The target was a bacterial protein containing a Nudix hydrolase domain. Its binding site comprised several β-strands, together with neighbouring helices and loops.

Target sequence: MLIKDGKILMLRRFNTGYEDGNYSFPAGHVEEGESFKQTAIREAKEEIGVDVKEEDISLAHVMHRVPLGRISVFMKAEKWEGEIRNLEPEKCDDLSWFDLDVLPKNTIPYIRKAVEGLKGGKVYSEDK

The starting design was a 63-residue minibinder: QEPYETINLVGNLFVLDGLDYVEVNLFVYKDPDDPDYYILKIVAIDKDGNEKIKEVRGRIDNQ

Predicted complex (target, then binder):
Amino acid sequence: MLIKDGKILMLRRFNTGYEDGNYSFPAGHVEEGESFKQTAIREAKEEIGVDVKEEDISLAHVMHRVPLGRISVFMKAEKWEGEIRNLEPEKCDDLSWFDLDVLPKNTIPYIRKAVEGLKGGKVYSEDK
Amino acid sequence: QEPYETINLVGNLFVLDGLDYVEVNLFVYKDPDDPDYYILKIVAIDKDGNEKIKEVRGRIDNQ
């Protein structure tokens, strides 16, 4: 999650086969030998084109997506270097800032839940 | 077993299971029986030093 001035950067999924046309965050798998902070830094660079220092990455929220047997770890940064760009236009057709209090109506439900958790200081939630 | 990753949060206020805490430690372990699974241990510490522990197991993604 990139957050600045009460706004959050979101991407609209495109041609992925999952939740296409709906807003989410950059996402990926933790690679072998990689921390969650390192994963967040790598994905921010690869997908958005920004450089984030490890000291500027923090935990935003942890979600157990129970029916899927998945744990989604949400990392946040409020500081970075470089200009935001859509570097995966084949999988993302909009990359825009939205008010933390007024997310797009077509935000993926678990993503919306994670943002509400972050705003309330909630460390953990379950999506059943 | 040593954790794969540890994340420490210290700050104003954290909420876990509807209660307030002042410190959170996330410990991440790889499941030794299945390389696709992780065990996350969330340790929240309140203002009086009391601990709340929550453990979850699952496949992990980073958002």

All structures and binding outcomes described here were predicted by a model, and none was measured. Each mutant was made from, and compared with, the best design so far, termed the incumbent. Substitutions were always in the binder, and target residues are identified as such.

The first mutant combined Ile7 to Phe with Asn62 to Asp, and computed binding stayed about level. In the first strand, Phe7 kept the contact with target Phe36 and also reached target Lys37, Leu59 and Met75. In the fifth strand, Asp62 rested against target Gly28 and His29 but lost the asparagine's hydrogen bonds. A gain may have offset a loss, or neither may have mattered.

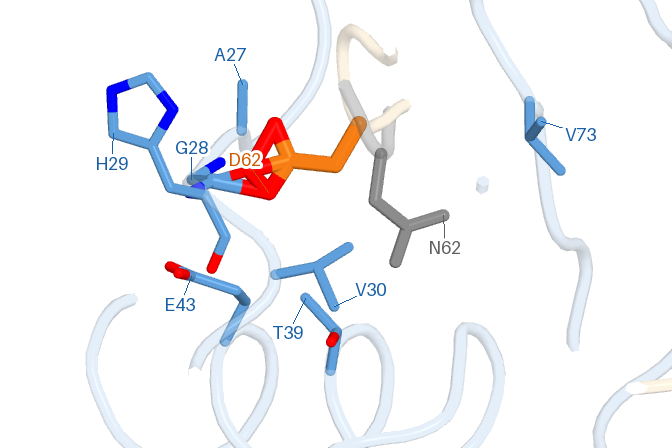
Asn62 to Asp near target Gly28, His29 and Thr39, with the old side chain gray, the new one orange and target residues blue. Here and below, any dashes link polar atoms that lie close in one sampled model; the text counts only contacts that most of the models share.

Changing Leu16 to Ile raised computed binding, and this mutant became the incumbent. The second-strand leucine had packed against target Tyr124, which isoleucine only grazed. Elsewhere, binder Lys54 gained a salt bridge to target Glu126, and binder Val56 exchanged target Tyr124 for His64. The local contacts did not explain the gain, which may have been indirect.

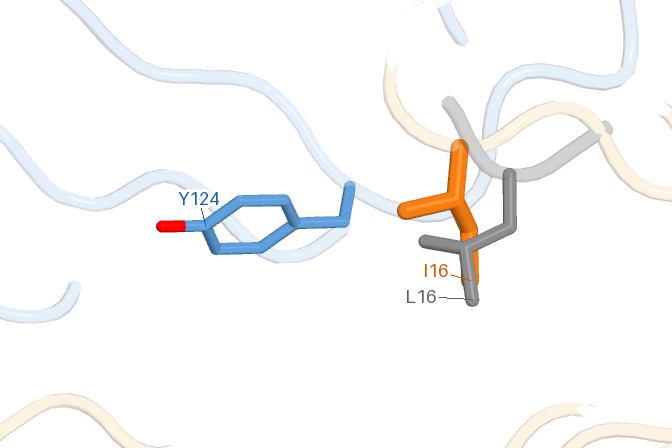
Leu16 to Ile beside target Tyr124.

With Glu5 to Leu, computed binding fell sharply. The first-strand glutamate had lain against target Ser35 and Phe36, hydrogen bonding to the backbone of the latter, whereas the mutant could not be placed reliably. A leucine side chain cannot form that bond, which probably contributed.

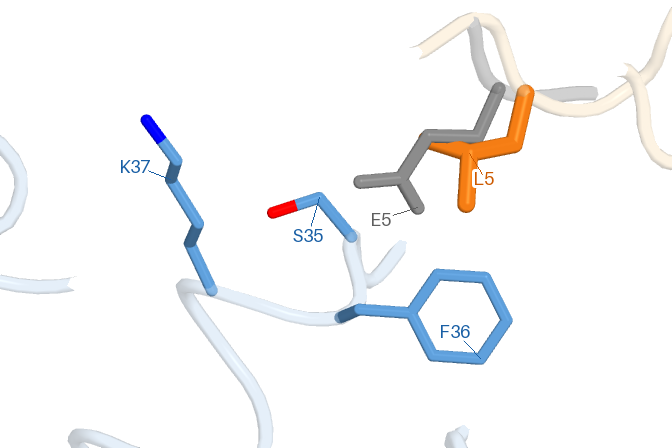
Glu5 to Leu near target Ser35, Phe36 and Lys37.

Ile60 to Tyr sent computed binding far down. In the fifth strand, Ile60 had packed against target Phe36 and Ile71, and with tyrosine the model found no convincing complex. A larger ring with a polar tip plausibly fitted this nonpolar space poorly.

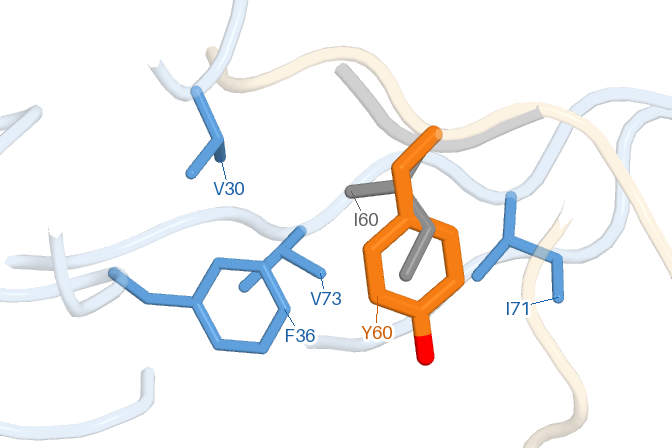
Ile60 to Tyr among target Val30, Phe36, Ile71 and Val73.

Computed binding hardly moved when Asn62 was changed to Thr. Threonine preserved the backbone hydrogen bond to target Gly28 and the contact with target Thr39. It also touched target Phe36, but this was not enough to displace the incumbent.

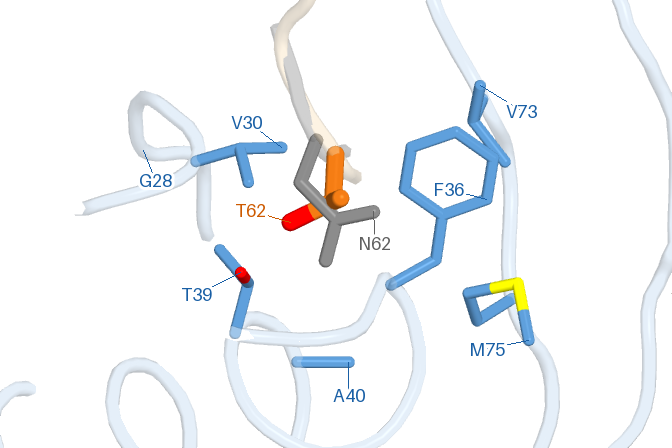
Asn62 to Thr near target Gly28, Phe36 and Thr39.

Together, Val56 to Thr and Arg59 to Glu lowered computed binding. Both lay in the fifth strand, where Thr56 added a hydrogen bond to target His64, and Glu59 kept the backbone pairing with target Gly69 and Ile71 while removing a like charge near target Arg70. These seemingly helpful changes did not account for the decline. Binder Lys54 lost its salt bridge, but neither substitution could be singled out.

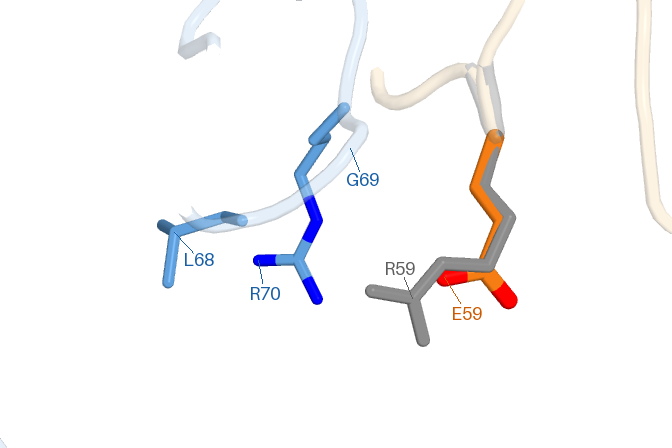
Arg59 to Glu beside target Leu68, Gly69 and Arg70.

A mutant carrying Glu5 to Phe and Val15 to Ser showed a steep drop in computed binding and no dependable binding geometry. Glu5 had hydrogen bonded to target Phe36, while Val15, in the second strand, had paired with the backbone of target Gly121 and Val123 and touched target Lys122. Phenylalanine lacks a hydrogen-bond acceptor and serine favors strands less than valine, so either could have been responsible.

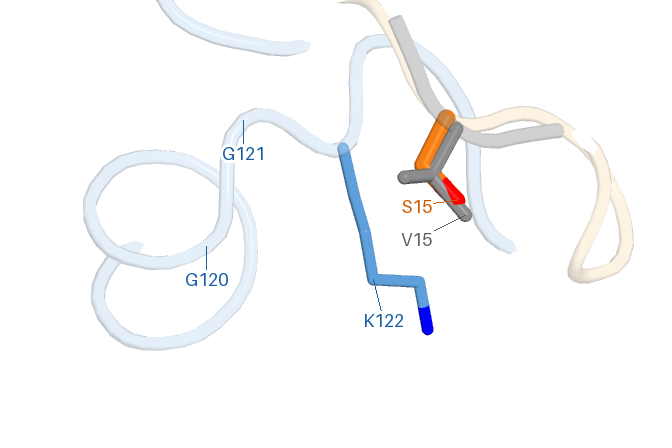
Val15 to Ser near target Gly120, Gly121 and Lys122.

For Asn62 to Trp, computed binding went down. Tryptophan retained the bond to target Gly28 and extended the packing from target Thr39 to Ala40 and Glu43, while the salt bridge of binder Lys54 disappeared. The indole may have been too bulky to settle well against this helix.

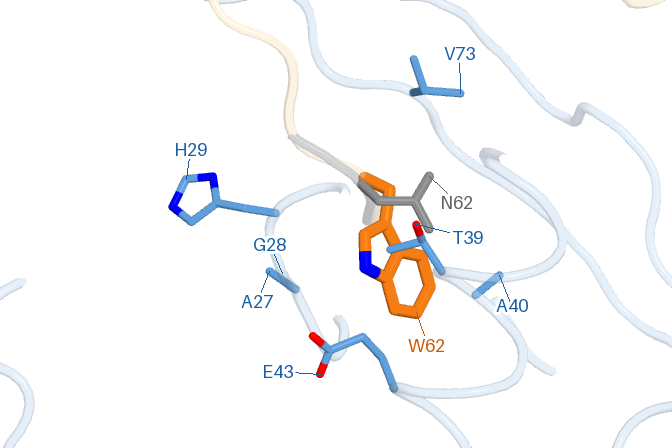
Asn62 to Trp near target Thr39, Ala40 and Glu43.

Asn62 to Phe left computed binding essentially unchanged, and the incumbent stood. The ring added contacts with target Val30, Phe36, Val73 and Met75, but neighbouring binder Gln63 lost its backbone hydrogen bond to target Met75. The cost of accommodating the ring may have cancelled the extra packing.

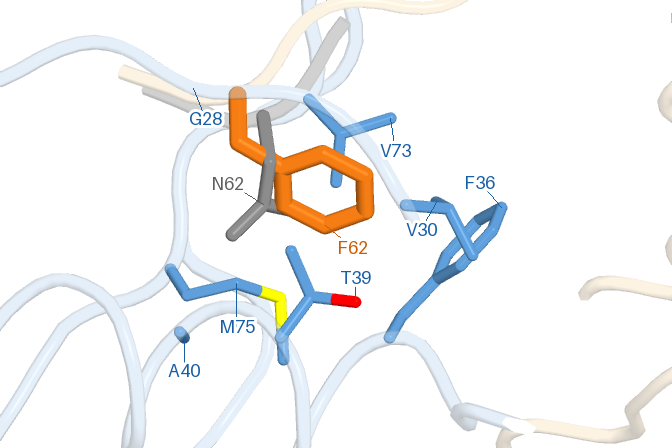
Asn62 to Phe among target Val30, Phe36, Val73 and Met75.

Pairing Val15 to Ala with Lys30 to Pro drove computed binding down heavily and left the binder's placement uncertain. Val15 had run alongside target Gly121 to Val123, and Lys30, in the third strand, had formed a salt bridge with target Glu32. Alanine offers less packing surface, and proline removes a charge and can disrupt a strand, but their effects could not be separated.

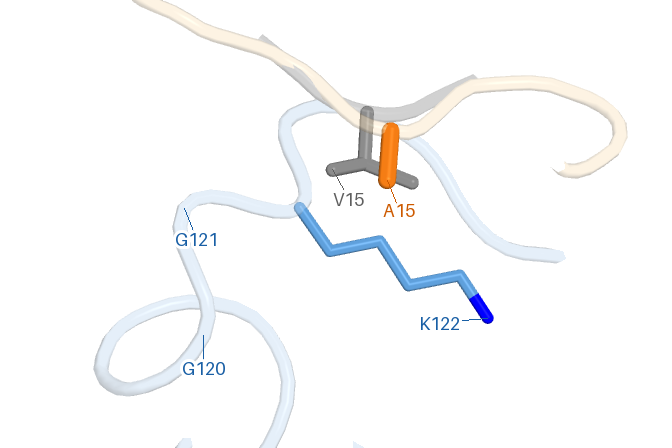
Val15 to Ala, laid onto the earlier design's pose, near target Gly120, Gly121 and Lys122.

Gly58 to Thr with Gln63 to Val produced a large fall in computed binding, and no credible complex emerged. Gly58, in the fifth strand, had only brushed target Gly69 and Ile71. The terminal Gln63 had bonded to the backbone of target Val73 and Met75, packed against target Phe74 and hydrogen bonded to target Tyr110. Crowding at position 58 and loss of the long polar side chain at 63 were both possible causes.

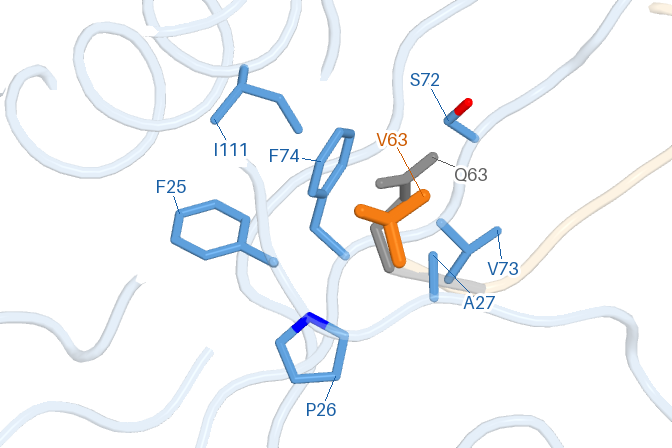
Gln63 to Val near target Ala27, Ser72, Val73 and Phe74.

When Leu40 was changed to Lys, computed binding plunged. This fourth-strand leucine had rested on target Ile71, and the model could not position the mutant with any certainty. Burying a charge against a hydrophobic side chain was the likely penalty.

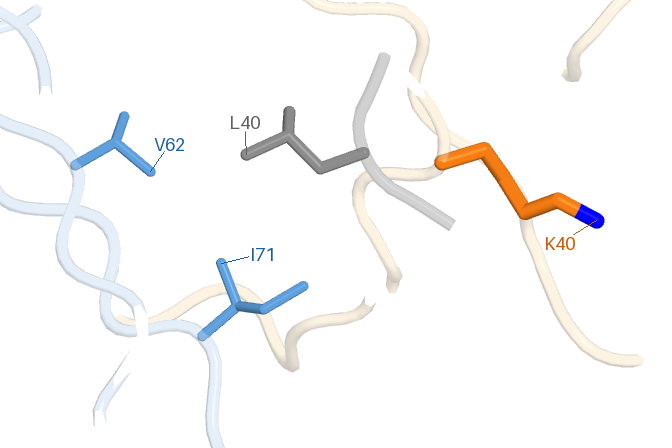
Leu40 to Lys, laid onto the earlier design's pose, near target Val62 and Ile71.

Glu5 to Ser brought computed binding down. Serine still touched target Phe36 but lost the hydrogen bond to its backbone and the contact with target Ser35. Polarity alone therefore seemed insufficient without the reach or charge of glutamate.

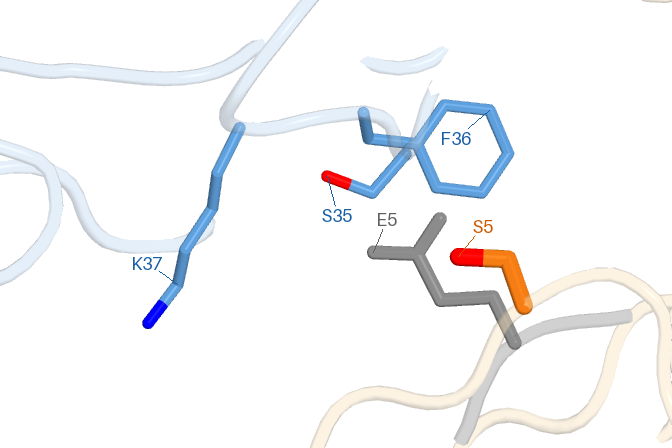
Glu5 to Ser near target Ser35, Phe36 and Lys37.

With Asn62 to Ile, computed binding rose sharply, giving a new incumbent that also carried Ile16. Isoleucine kept the asparagine's contacts with target Gly28 and Thr39 and added packing against target Val30, Phe36, Ala40 and Val73. Since phenylalanine had reached similar residues without benefit, shape probably mattered as well as hydrophobicity. Isoleucine is more compact than the aromatics, and larger and less polar than threonine.

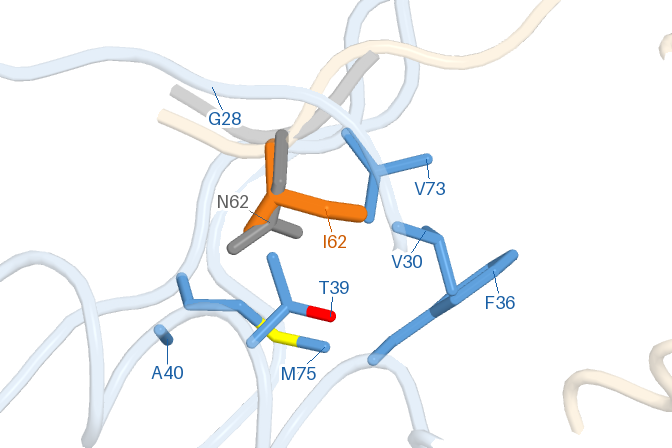
Asn62 to Ile among target Val30, Phe36, Thr39, Ala40 and Val73.

Computed binding declined on changing Phe14 to Glu. The second-strand ring had covered target Val123, whereas glutamate made no lasting contact. Adjacent binder Val15 also lost its backbone bond to target Gly121, suggesting that the ring helped hold this strand against the target loop.

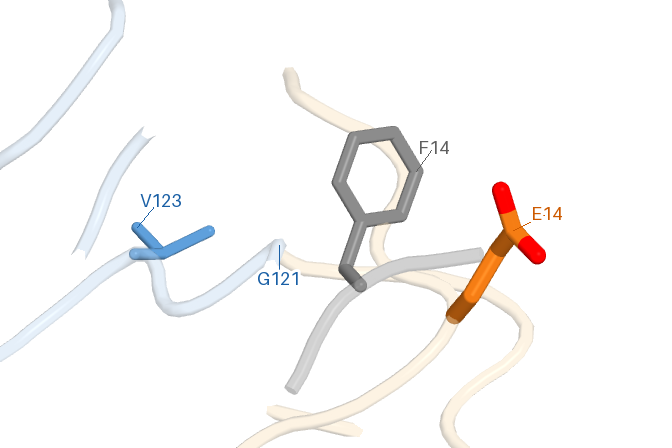
Phe14 to Glu beside target Gly121 and Val123.

Val28 to Lys cut computed binding severely. Like valine, the third-strand lysine packed against target Phe36, and it even added a hydrogen bond to the backbone of target Glu34. However, binder Tyr4 and Ile60 lost contact with target Glu34 and Val73, respectively. A charge beside the aromatic ring presumably cost more than the new bond returned.

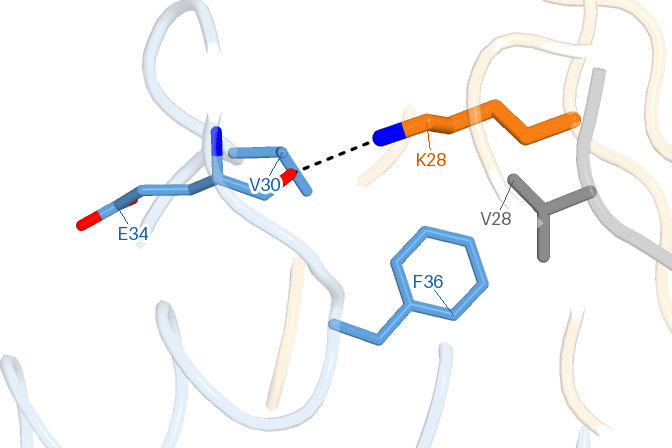
Val28 to Lys near target Val30, Glu34 and Phe36.

After Tyr38 to Ile and Ile60 to Phe were introduced together, computed binding went down. Position 38, in the fourth strand, exchanged target Val30 and Phe36 for Ile71, while Phe60 gained target Val30 but lost target Val73. Binder Leu40 also lost contact with target Phe36. Poorer coverage of that ring may have been the cause, although neither substitution was tested alone.

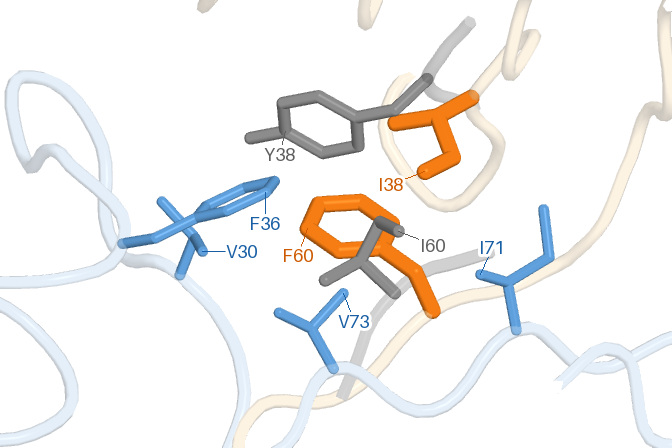
Ile60 to Phe and Tyr38 to Ile among target Val30, Phe36, Ile71 and Val73.

Asp20 to Arg combined with Asp61 to Glu moved computed binding up, and both were kept. Position 20, in the third strand, had no persistent target contact before or after. In the fifth strand, Glu61 retained the salt bridge to target Arg65 and the backbone pairing with target Ile71 and Val73, gave up contacts with target Arg70 and Ser72, and reached target Ala27. These exchanges did not clearly explain the gain, which could be credited only to the pair.

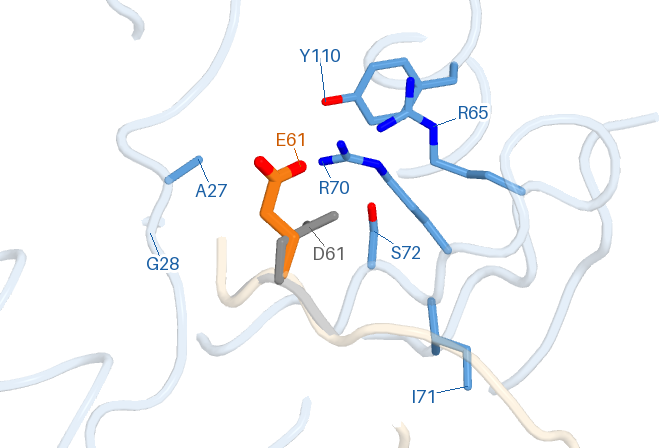
Asp61 to Glu near target Ala27, Arg65, Arg70 and Ser72.

This mutant was the best design overall, with computed binding far above that of the start and a confidently predicted interface. It carried Leu16 to Ile, Asp20 to Arg, Asp61 to Glu and Asn62 to Ile.

Final sequence: QEPYETINLVGNLFVIDGLRYVEVNLFVYKDPDDPDYYILKIVAIDKDGNEKIKEVRGRIEIQ

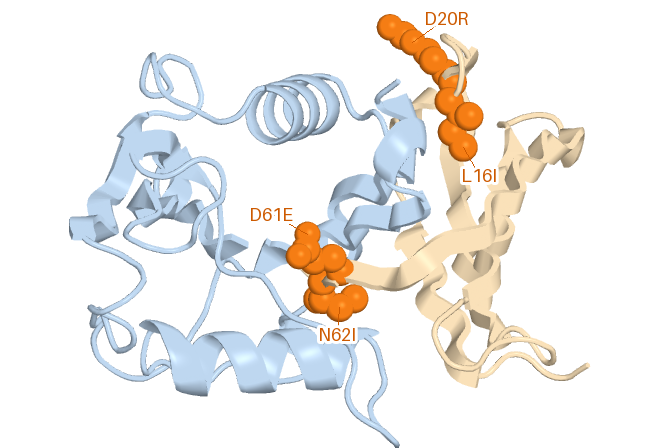
The whole final complex, with the target pale blue, the binder pale orange and the side chains that differ from the start as orange spheres.

Taken together, the predictions favored a binder whose residues 59 to 63 formed backbone hydrogen bonds with target Gly69, Ile71, Val73 and Gly28, while nonpolar side chains covered target Val30, Phe36 and Ile71. On the binder, this meant isoleucine at 60 and 62, supported by Val28, Leu40 and probably Tyr38. Around that core, the favored design had Glu5 bonded to the backbone of target Phe36, an acidic residue at 61 facing target Arg65, and Gln63 reaching target Tyr110. Binder Phe14 and Val15 held the target loop around Val123, and isoleucine was preferred to leucine at 16. The predictions disfavored charges at binder positions 14, 28 and 40, tyrosine at 60, tryptophan at 62 and each tested replacement of Glu5. Additional contacts alone were a poor guide to computed binding, which appeared to depend more on whether a side chain's size and polarity suited its surroundings.